# Nanobody side chains at the surface of FliW

The target is the flagellar assembly factor FliW from Actinomycetota.

Target sequence: MALTLHSTRFGDLEVTDEESIDFPDGLVGLPGTRWALLRRDGDDAPFAWLQSLDEPDLALPVTRPETFFPGFDVVLDEGDVPADLGDPDAVDVWVVVRAIGPIEDFTANLRAPILLAGGVGRQVINRADDAPLRAPLVAGGAA

Starting nanobody: QVQLQESGGGLVQPGGSLRLSCAASGTTYIIIAMGWYRQAPGKERELVASILFEIFKYYAESVEGRFTISRDNVKNTLYLQMNSLKPEDTAMYYCRDLPKDSWGQGTQVTVSS

The site is largely hydrophobic, built around target Phe47, Trp49, Phe68, Ile103 and Phe106, with acidic Asp41 and Glu104 alongside. The starting binder covers it mostly with CDR2. Numbering is sequential along each chain and follows no antibody scheme.

All structures and binding effects here are computed, not measured. Each design applies one or more swaps to the reference, the best binder so far.

## CDR2 and the aromatic patch

Design 1 combines Ser50→Ile and Leu52→Ile in CDR2, and the pair is predicted to be detrimental to binding. In the reference, binder Ser50 rests against target Ile103, while binder Leu52 sits among target Phe47, Ile103 and Phe106. The variant cannot be placed reliably, so its contacts are unknown. Isoleucine branches close to the backbone and may crowd this spot, though neither swap is tested alone. The starting binder remains the reference.

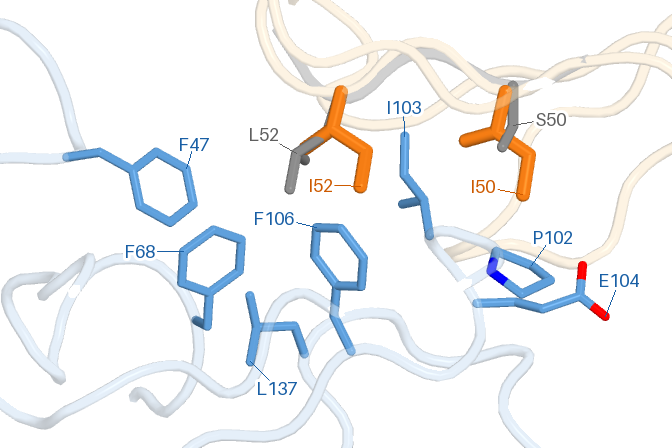
Ser50→Ile and Leu52→Ile laid onto the earlier pose near target Phe47, Ile103 and Phe106, with old side chains gray, new ones orange and target residues blue. Throughout, dashed lines are the polar contacts of just the one model drawn; the text counts only contacts that most of the models share.

Design 2 carries Met34→Leu in CDR1, Ile55→Val and Lys57→Thr in CDR2, and Pro99→Lys in CDR3. Predicted binding improves. Binder Pro99 only grazes target Ala139, whereas the long lysine donates hydrogen bonds to the backbone of target Phe68 and Leu137. Neighboring binder Leu98 gains a backbone-to-backbone hydrogen bond with target Ala139, in the C-terminal tail.

Binder Val55 keeps target Asp41 and Phe47 but gives up Pro46. Binder Thr57 brushes target Ile103, and position 34 still has no lasting contact. Binder Leu52 and Phe53 also pick up target Phe68 and Thr67, respectively. The new hydrogen bonds plausibly help, but credit belongs to the set, and all four swaps carry forward.

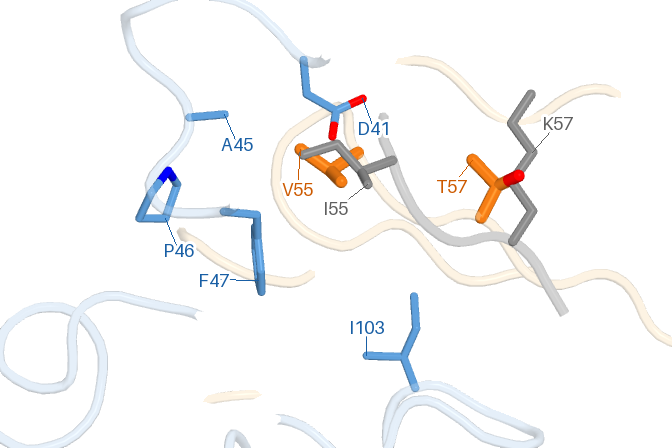
Ile55→Val and Lys57→Thr with target Asp41, Pro46, Phe47 and Ile103.

Design 3, bearing Leu52→Ile and Phe56→Ile in CDR2, is predicted to underperform the reference by a wide margin. Both original binder residues lie against target Phe47, Ile103 and Phe106; the leucine also reaches target Phe68, and the ring reaches target Trp49 and Ala99. No dependable pose emerges for the variant. Reshaping one side chain and shrinking the other probably spoils the hydrophobic fit, and both swaps are dropped.

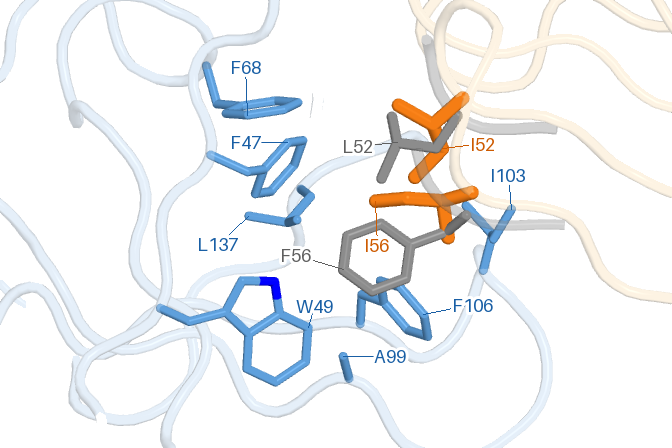
Leu52→Ile and Phe56→Ile laid onto the earlier pose near target Phe47, Trp49, Ile103 and Phe106.

If Tyr29→Glu in CDR1 and Phe53→Tyr in CDR2 are applied, as in design 4, binding is expected to go up. Binder position 29 has no steady partner before or after. At binder position 53, tyrosine keeps a ring against target Pro46 and Phe47 and trades target Thr67 for Ala45. Its hydroxyl may suit the edge of the patch, but these contacts do not clearly explain the gain. Both swaps enter the reference.

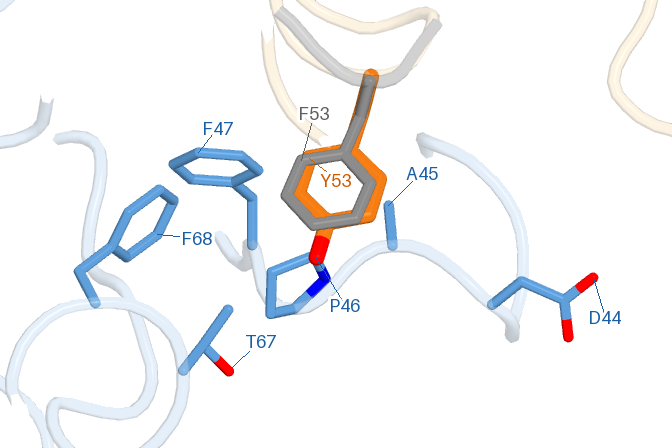
Phe53→Tyr with target Ala45, Pro46, Phe47 and Thr67.

## CDR3, the target's tail and the Ile103 surface

Following Ile51→Leu in CDR2 and Arg96→Ile in CDR3, design 5 is predicted to bind far worse than the reference. Binder Ile51 only skims target Ile103, while binder Arg96 hydrogen-bonds to the backbone of target Gly140. The variant's placement is uncertain. An isoleucine side chain cannot supply that bond, which may matter, although an effect of position 51 on loop shape is also possible. Neither swap is kept.

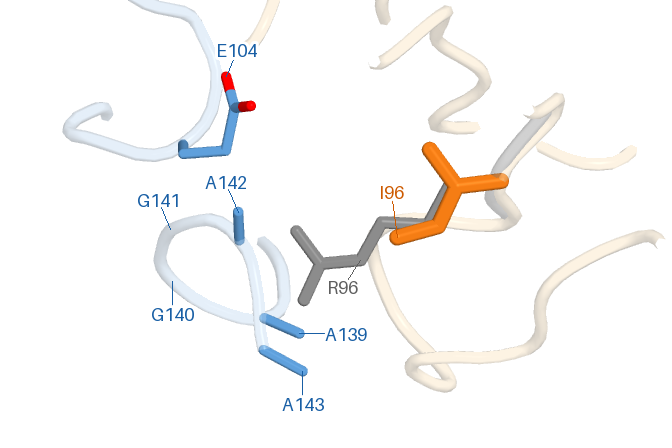
Arg96→Ile laid onto the earlier pose near target Glu104, Gly140 and Gly141.

Design 6, Leu98→Ile with Asp101→Phe in CDR3, has an unfavorable predicted effect on binding. Binder Ile98 still meets target Glu104 but loses the leucine's contact with target Val138 and its backbone bond to Ala139. Binder position 101 shifts from target Ala139 to Gly141, and binder Lys99 releases target Leu137. Binder Ala33 gains target Val138, and target Phe68 passes from binder Leu52 to Tyr53. A looser hold on the tail seems to outweigh the new packing, and the reference stands.

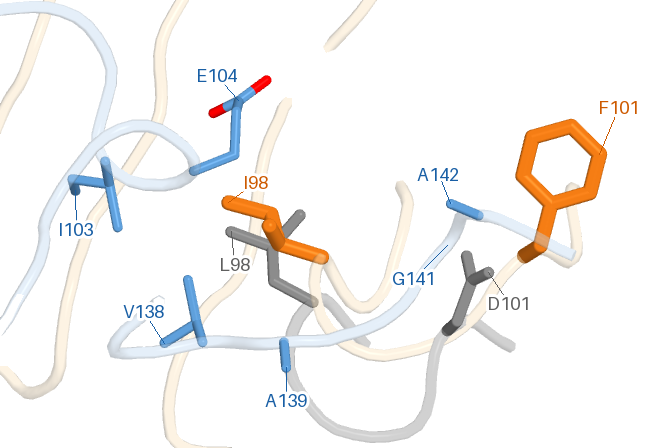
Leu98→Ile and Asp101→Phe with target Glu104, Val138, Ala139 and Gly141.

In design 7, Ser50→Thr, Leu52→Phe and Thr57→Pro in CDR2, together with Arg96→Lys in CDR3, are computed to be detrimental. Binder Thr50 adds a hydrogen bond to the backbone of target Ile103, and the larger binder Phe52 extends to target Leu137. However, binder Pro57 and Lys96 hold no steady contact, the bonds to the backbone of target Leu137, Ala139 and Gly140 disappear, and binder Val55 leaves target Asp41. Extra packing again appears unable to replace hydrogen bonds to the tail. The set is discarded.

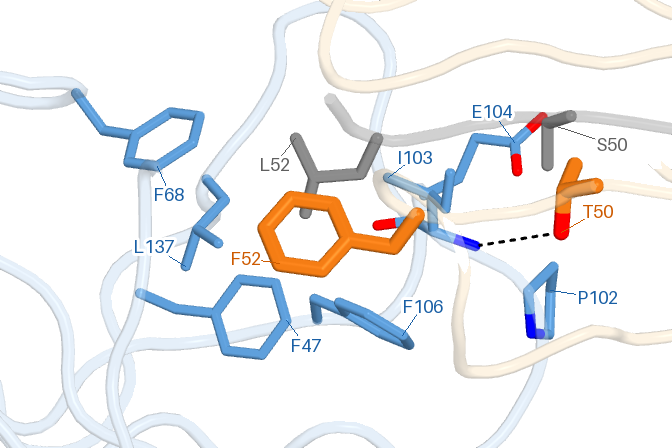
Ser50→Thr and Leu52→Phe with target Phe47, Ile103, Phe106 and Leu137.

## Around target Phe68 and Pro102

After Ile32→Pro in CDR1, the only swap in design 8, predicted binding improves. The isoleucine lies against target Phe68, while proline hardly reaches it and binder Tyr53 now settles onto that ring. Proline may stiffen CDR1 or leave room for the tyrosine, so a residue can apparently help while touching the target less. The swap joins the reference.

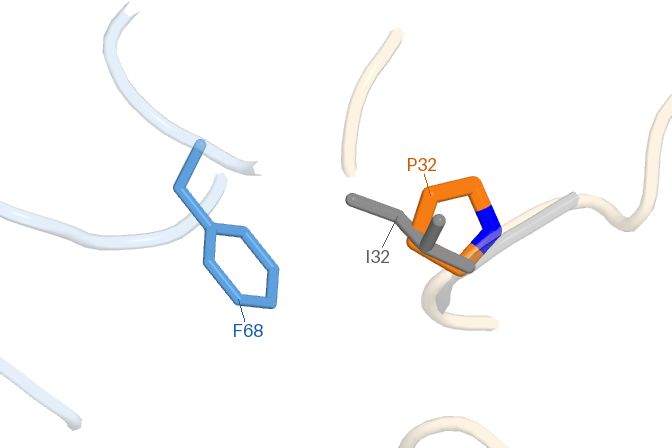
Ile32→Pro beside target Phe68.

Design 9, with Tyr58→Met in CDR2 and Arg96→Ser in CDR3, falls far short of the reference in predicted binding. Binder Tyr58 covers target Gly101 and Pro102, a surface suited to a flat ring, and binder Arg96 reaches the backbone of target Gly140. The variant has no trustworthy pose. Methionine lacks the ring and serine lacks the reach, so either could be responsible. Both are dropped.

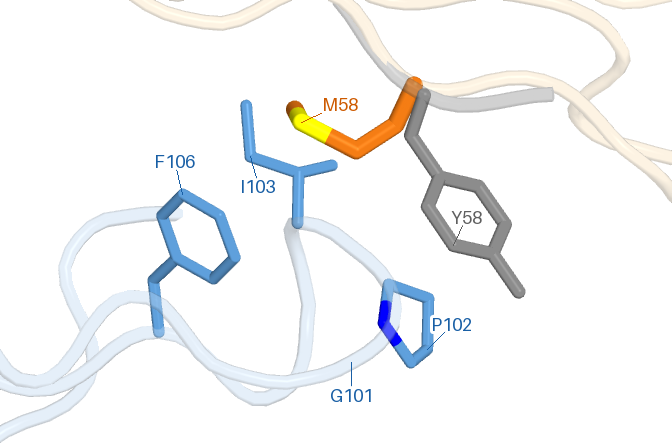
Tyr58→Met with target Gly101, Pro102 and Ile103.

If Tyr53→Leu alone is applied to CDR2, as in design 10, binding is expected to drop sharply. Leucine keeps target Pro46 and Phe47 but misses Phe68. Binder Val55 also loses target Asp41, and binder Lys99 loses its bond to target Leu137. Hydrophobic character seems insufficient here, perhaps because the patch needs the breadth of a ring. Tyrosine stays.

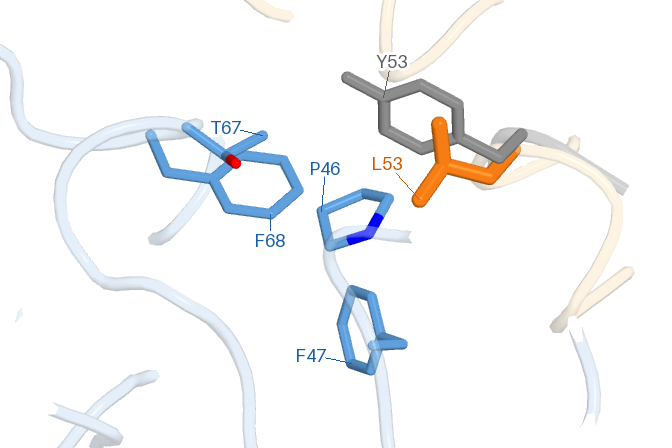
Tyr53→Leu with target Pro46, Phe47 and Phe68.

Following Tyr58→Glu in CDR2, design 11 is modelled to bind worse than the reference. Glutamate retains target Pro102 and bonds to the backbone of target Ile103, but no longer covers Gly101. Binder Arg96 switches from target Gly140 to a salt bridge with target Glu104, while binder Leu98 and Asp101 lose their packing against the tail. The new polar contacts apparently do not repay these losses, and the reference is unchanged.

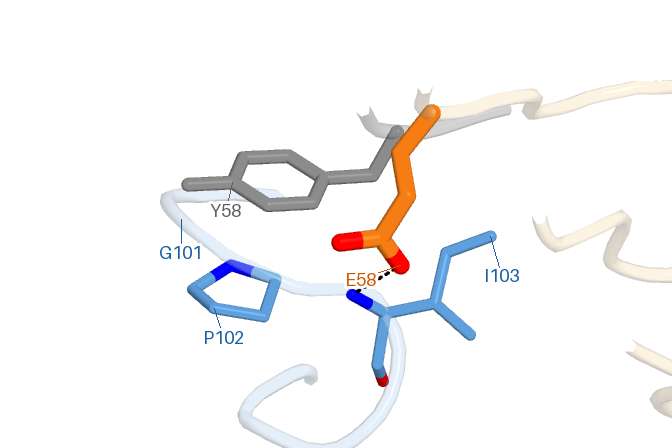
Tyr58→Glu with target Gly101, Pro102 and Ile103.

Design 12 pairs Tyr53→Phe in CDR2 with Lys99→Gln in CDR3, and the computed effect is unfavorable. Phenylalanine keeps the tyrosine's partners and adds target Thr67. The shorter, uncharged glutamine only brushes target Phe68 and Leu137, where lysine bonds to the backbone. Contacts from binder Val55 to target Asp41 and binder Asp101 to target Ala139 also lapse. The lost lysine bonds are a likely cause, though the missing hydroxyl may contribute. Neither swap is retained.

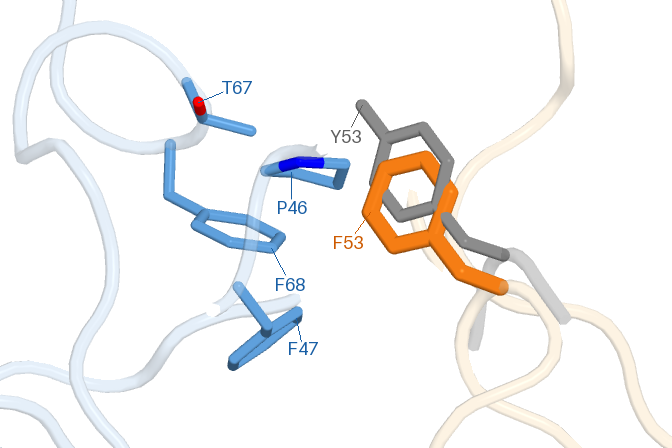
Tyr53→Phe with target Pro46, Phe47, Thr67 and Phe68.

## The Ile103 and Glu104 helix and the surrounding loops

In design 13, Ser50→Asn in CDR2 and Asp101→Asn in CDR3 are predicted to be beneficial. Binder Ser50 scarcely reaches target Ile103 and Glu104. The longer asparagine packs against target Ile103 and hydrogen-bonds to its backbone and to Glu104. Binder Asn101 keeps target Ala139 while removing a negative charge, which may suit this acidic target. Binder Phe56 trades target Ile103 for Pro61, and binder Leu98 gains target Ile103. The swaps' contributions cannot be separated, and both carry forward.

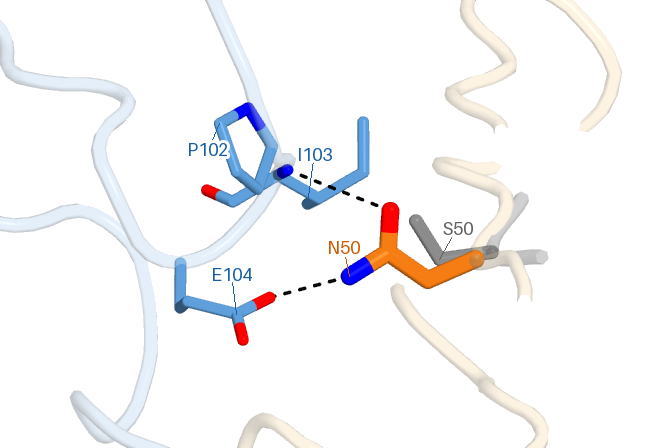
Ser50→Asn with target Pro102, Ile103 and Glu104.

After Pro32→Tyr in CDR1 and Leu98→Thr in CDR3, predicted binding of design 14 deteriorates. Binder Tyr32 makes fuller contact with target Phe68 than proline does. Binder Thr98 keeps target Val138 but loses Ile103 and the backbone bond to Ala139. Binder Lys99 loses its hydrogen bonds, and binder Asn101 leaves target Ala139. CDR3 seems to loosen, whether from added bulk in CDR1 or from the shorter, branched threonine. The reference holds.

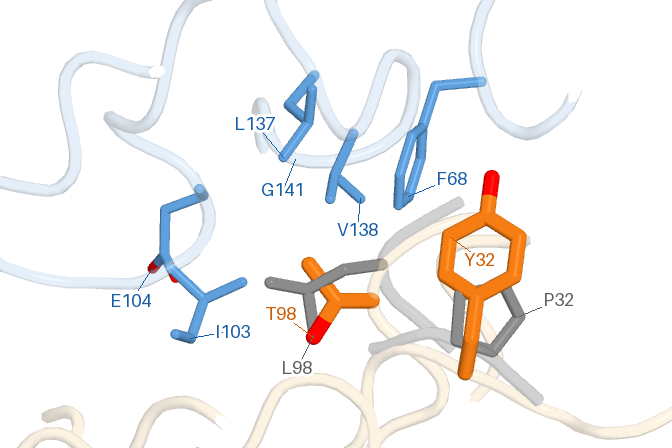
Pro32→Tyr and Leu98→Thr with target Phe68, Ile103, Leu137 and Val138.

Design 15, bearing Asn50→Tyr and Tyr53→Phe in CDR2, is predicted to perform far below the reference. There, binder Asn50 bonds to target Ile103 and Glu104, and binder Tyr53 spans target Pro46, Phe47 and Phe68. The variant cannot be positioned with confidence. Earlier binders with Phe53 do find a pose, so crowding by tyrosine at position 50 is the likelier, though unproven, explanation. Both swaps are dropped.

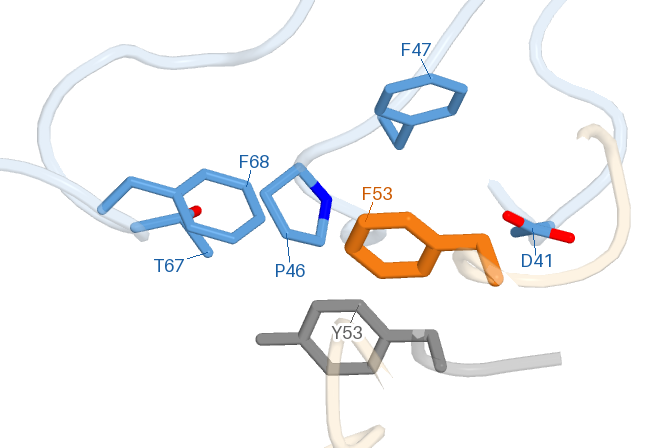
Tyr53→Phe with target Asp41, Pro46, Phe47 and Phe68.

## The whole interface

Design 13 is the best overall, with a confidently modelled interface and far better predicted binding than the start. It carries Tyr29→Glu, Ile32→Pro, Met34→Leu, Ser50→Asn, Phe53→Tyr, Ile55→Val, Lys57→Thr, Pro99→Lys and Asp101→Asn.

Final nanobody: QVQLQESGGGLVQPGGSLRLSCAASGTTEIIPALGWYRQAPGKERELVANILYEVFTYYAESVEGRFTISRDNVKNTLYLQMNSLKPEDTAMYYCRDLKKNSWGQGTQVTVSS

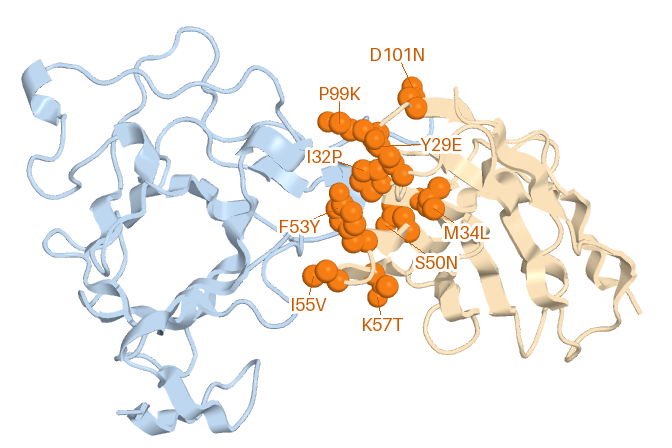
The final complex, with the target pale blue, the binder pale orange and side chains that differ from the start as orange spheres.

The predictions favor a binder that fills the hydrophobic patch while holding the backbone of the target's tail. On the patch, this means binder Leu52 and Phe56, with aromatic rings at binder positions 53 and 58 and a compact proline at 32. Only those last three preferences rest on single swaps. A modest amide at binder position 50 suits target Ile103 and Glu104. Along the tail, the favored binder residues are Arg96 and Lys99, both long hydrogen-bond donors, and Leu98, which packs while pairing backbone to backbone.

The predictions disfavor replacing the ring with leucine at binder position 53 or glutamate at 58. They also disfavor combinations that put bulky residues at 50, put β-branched ones at 52, 56 or 98, or shorten the donors at 96 and 99. Added packing or a new salt bridge is a poor predicted trade when it costs hydrogen bonds to the tail.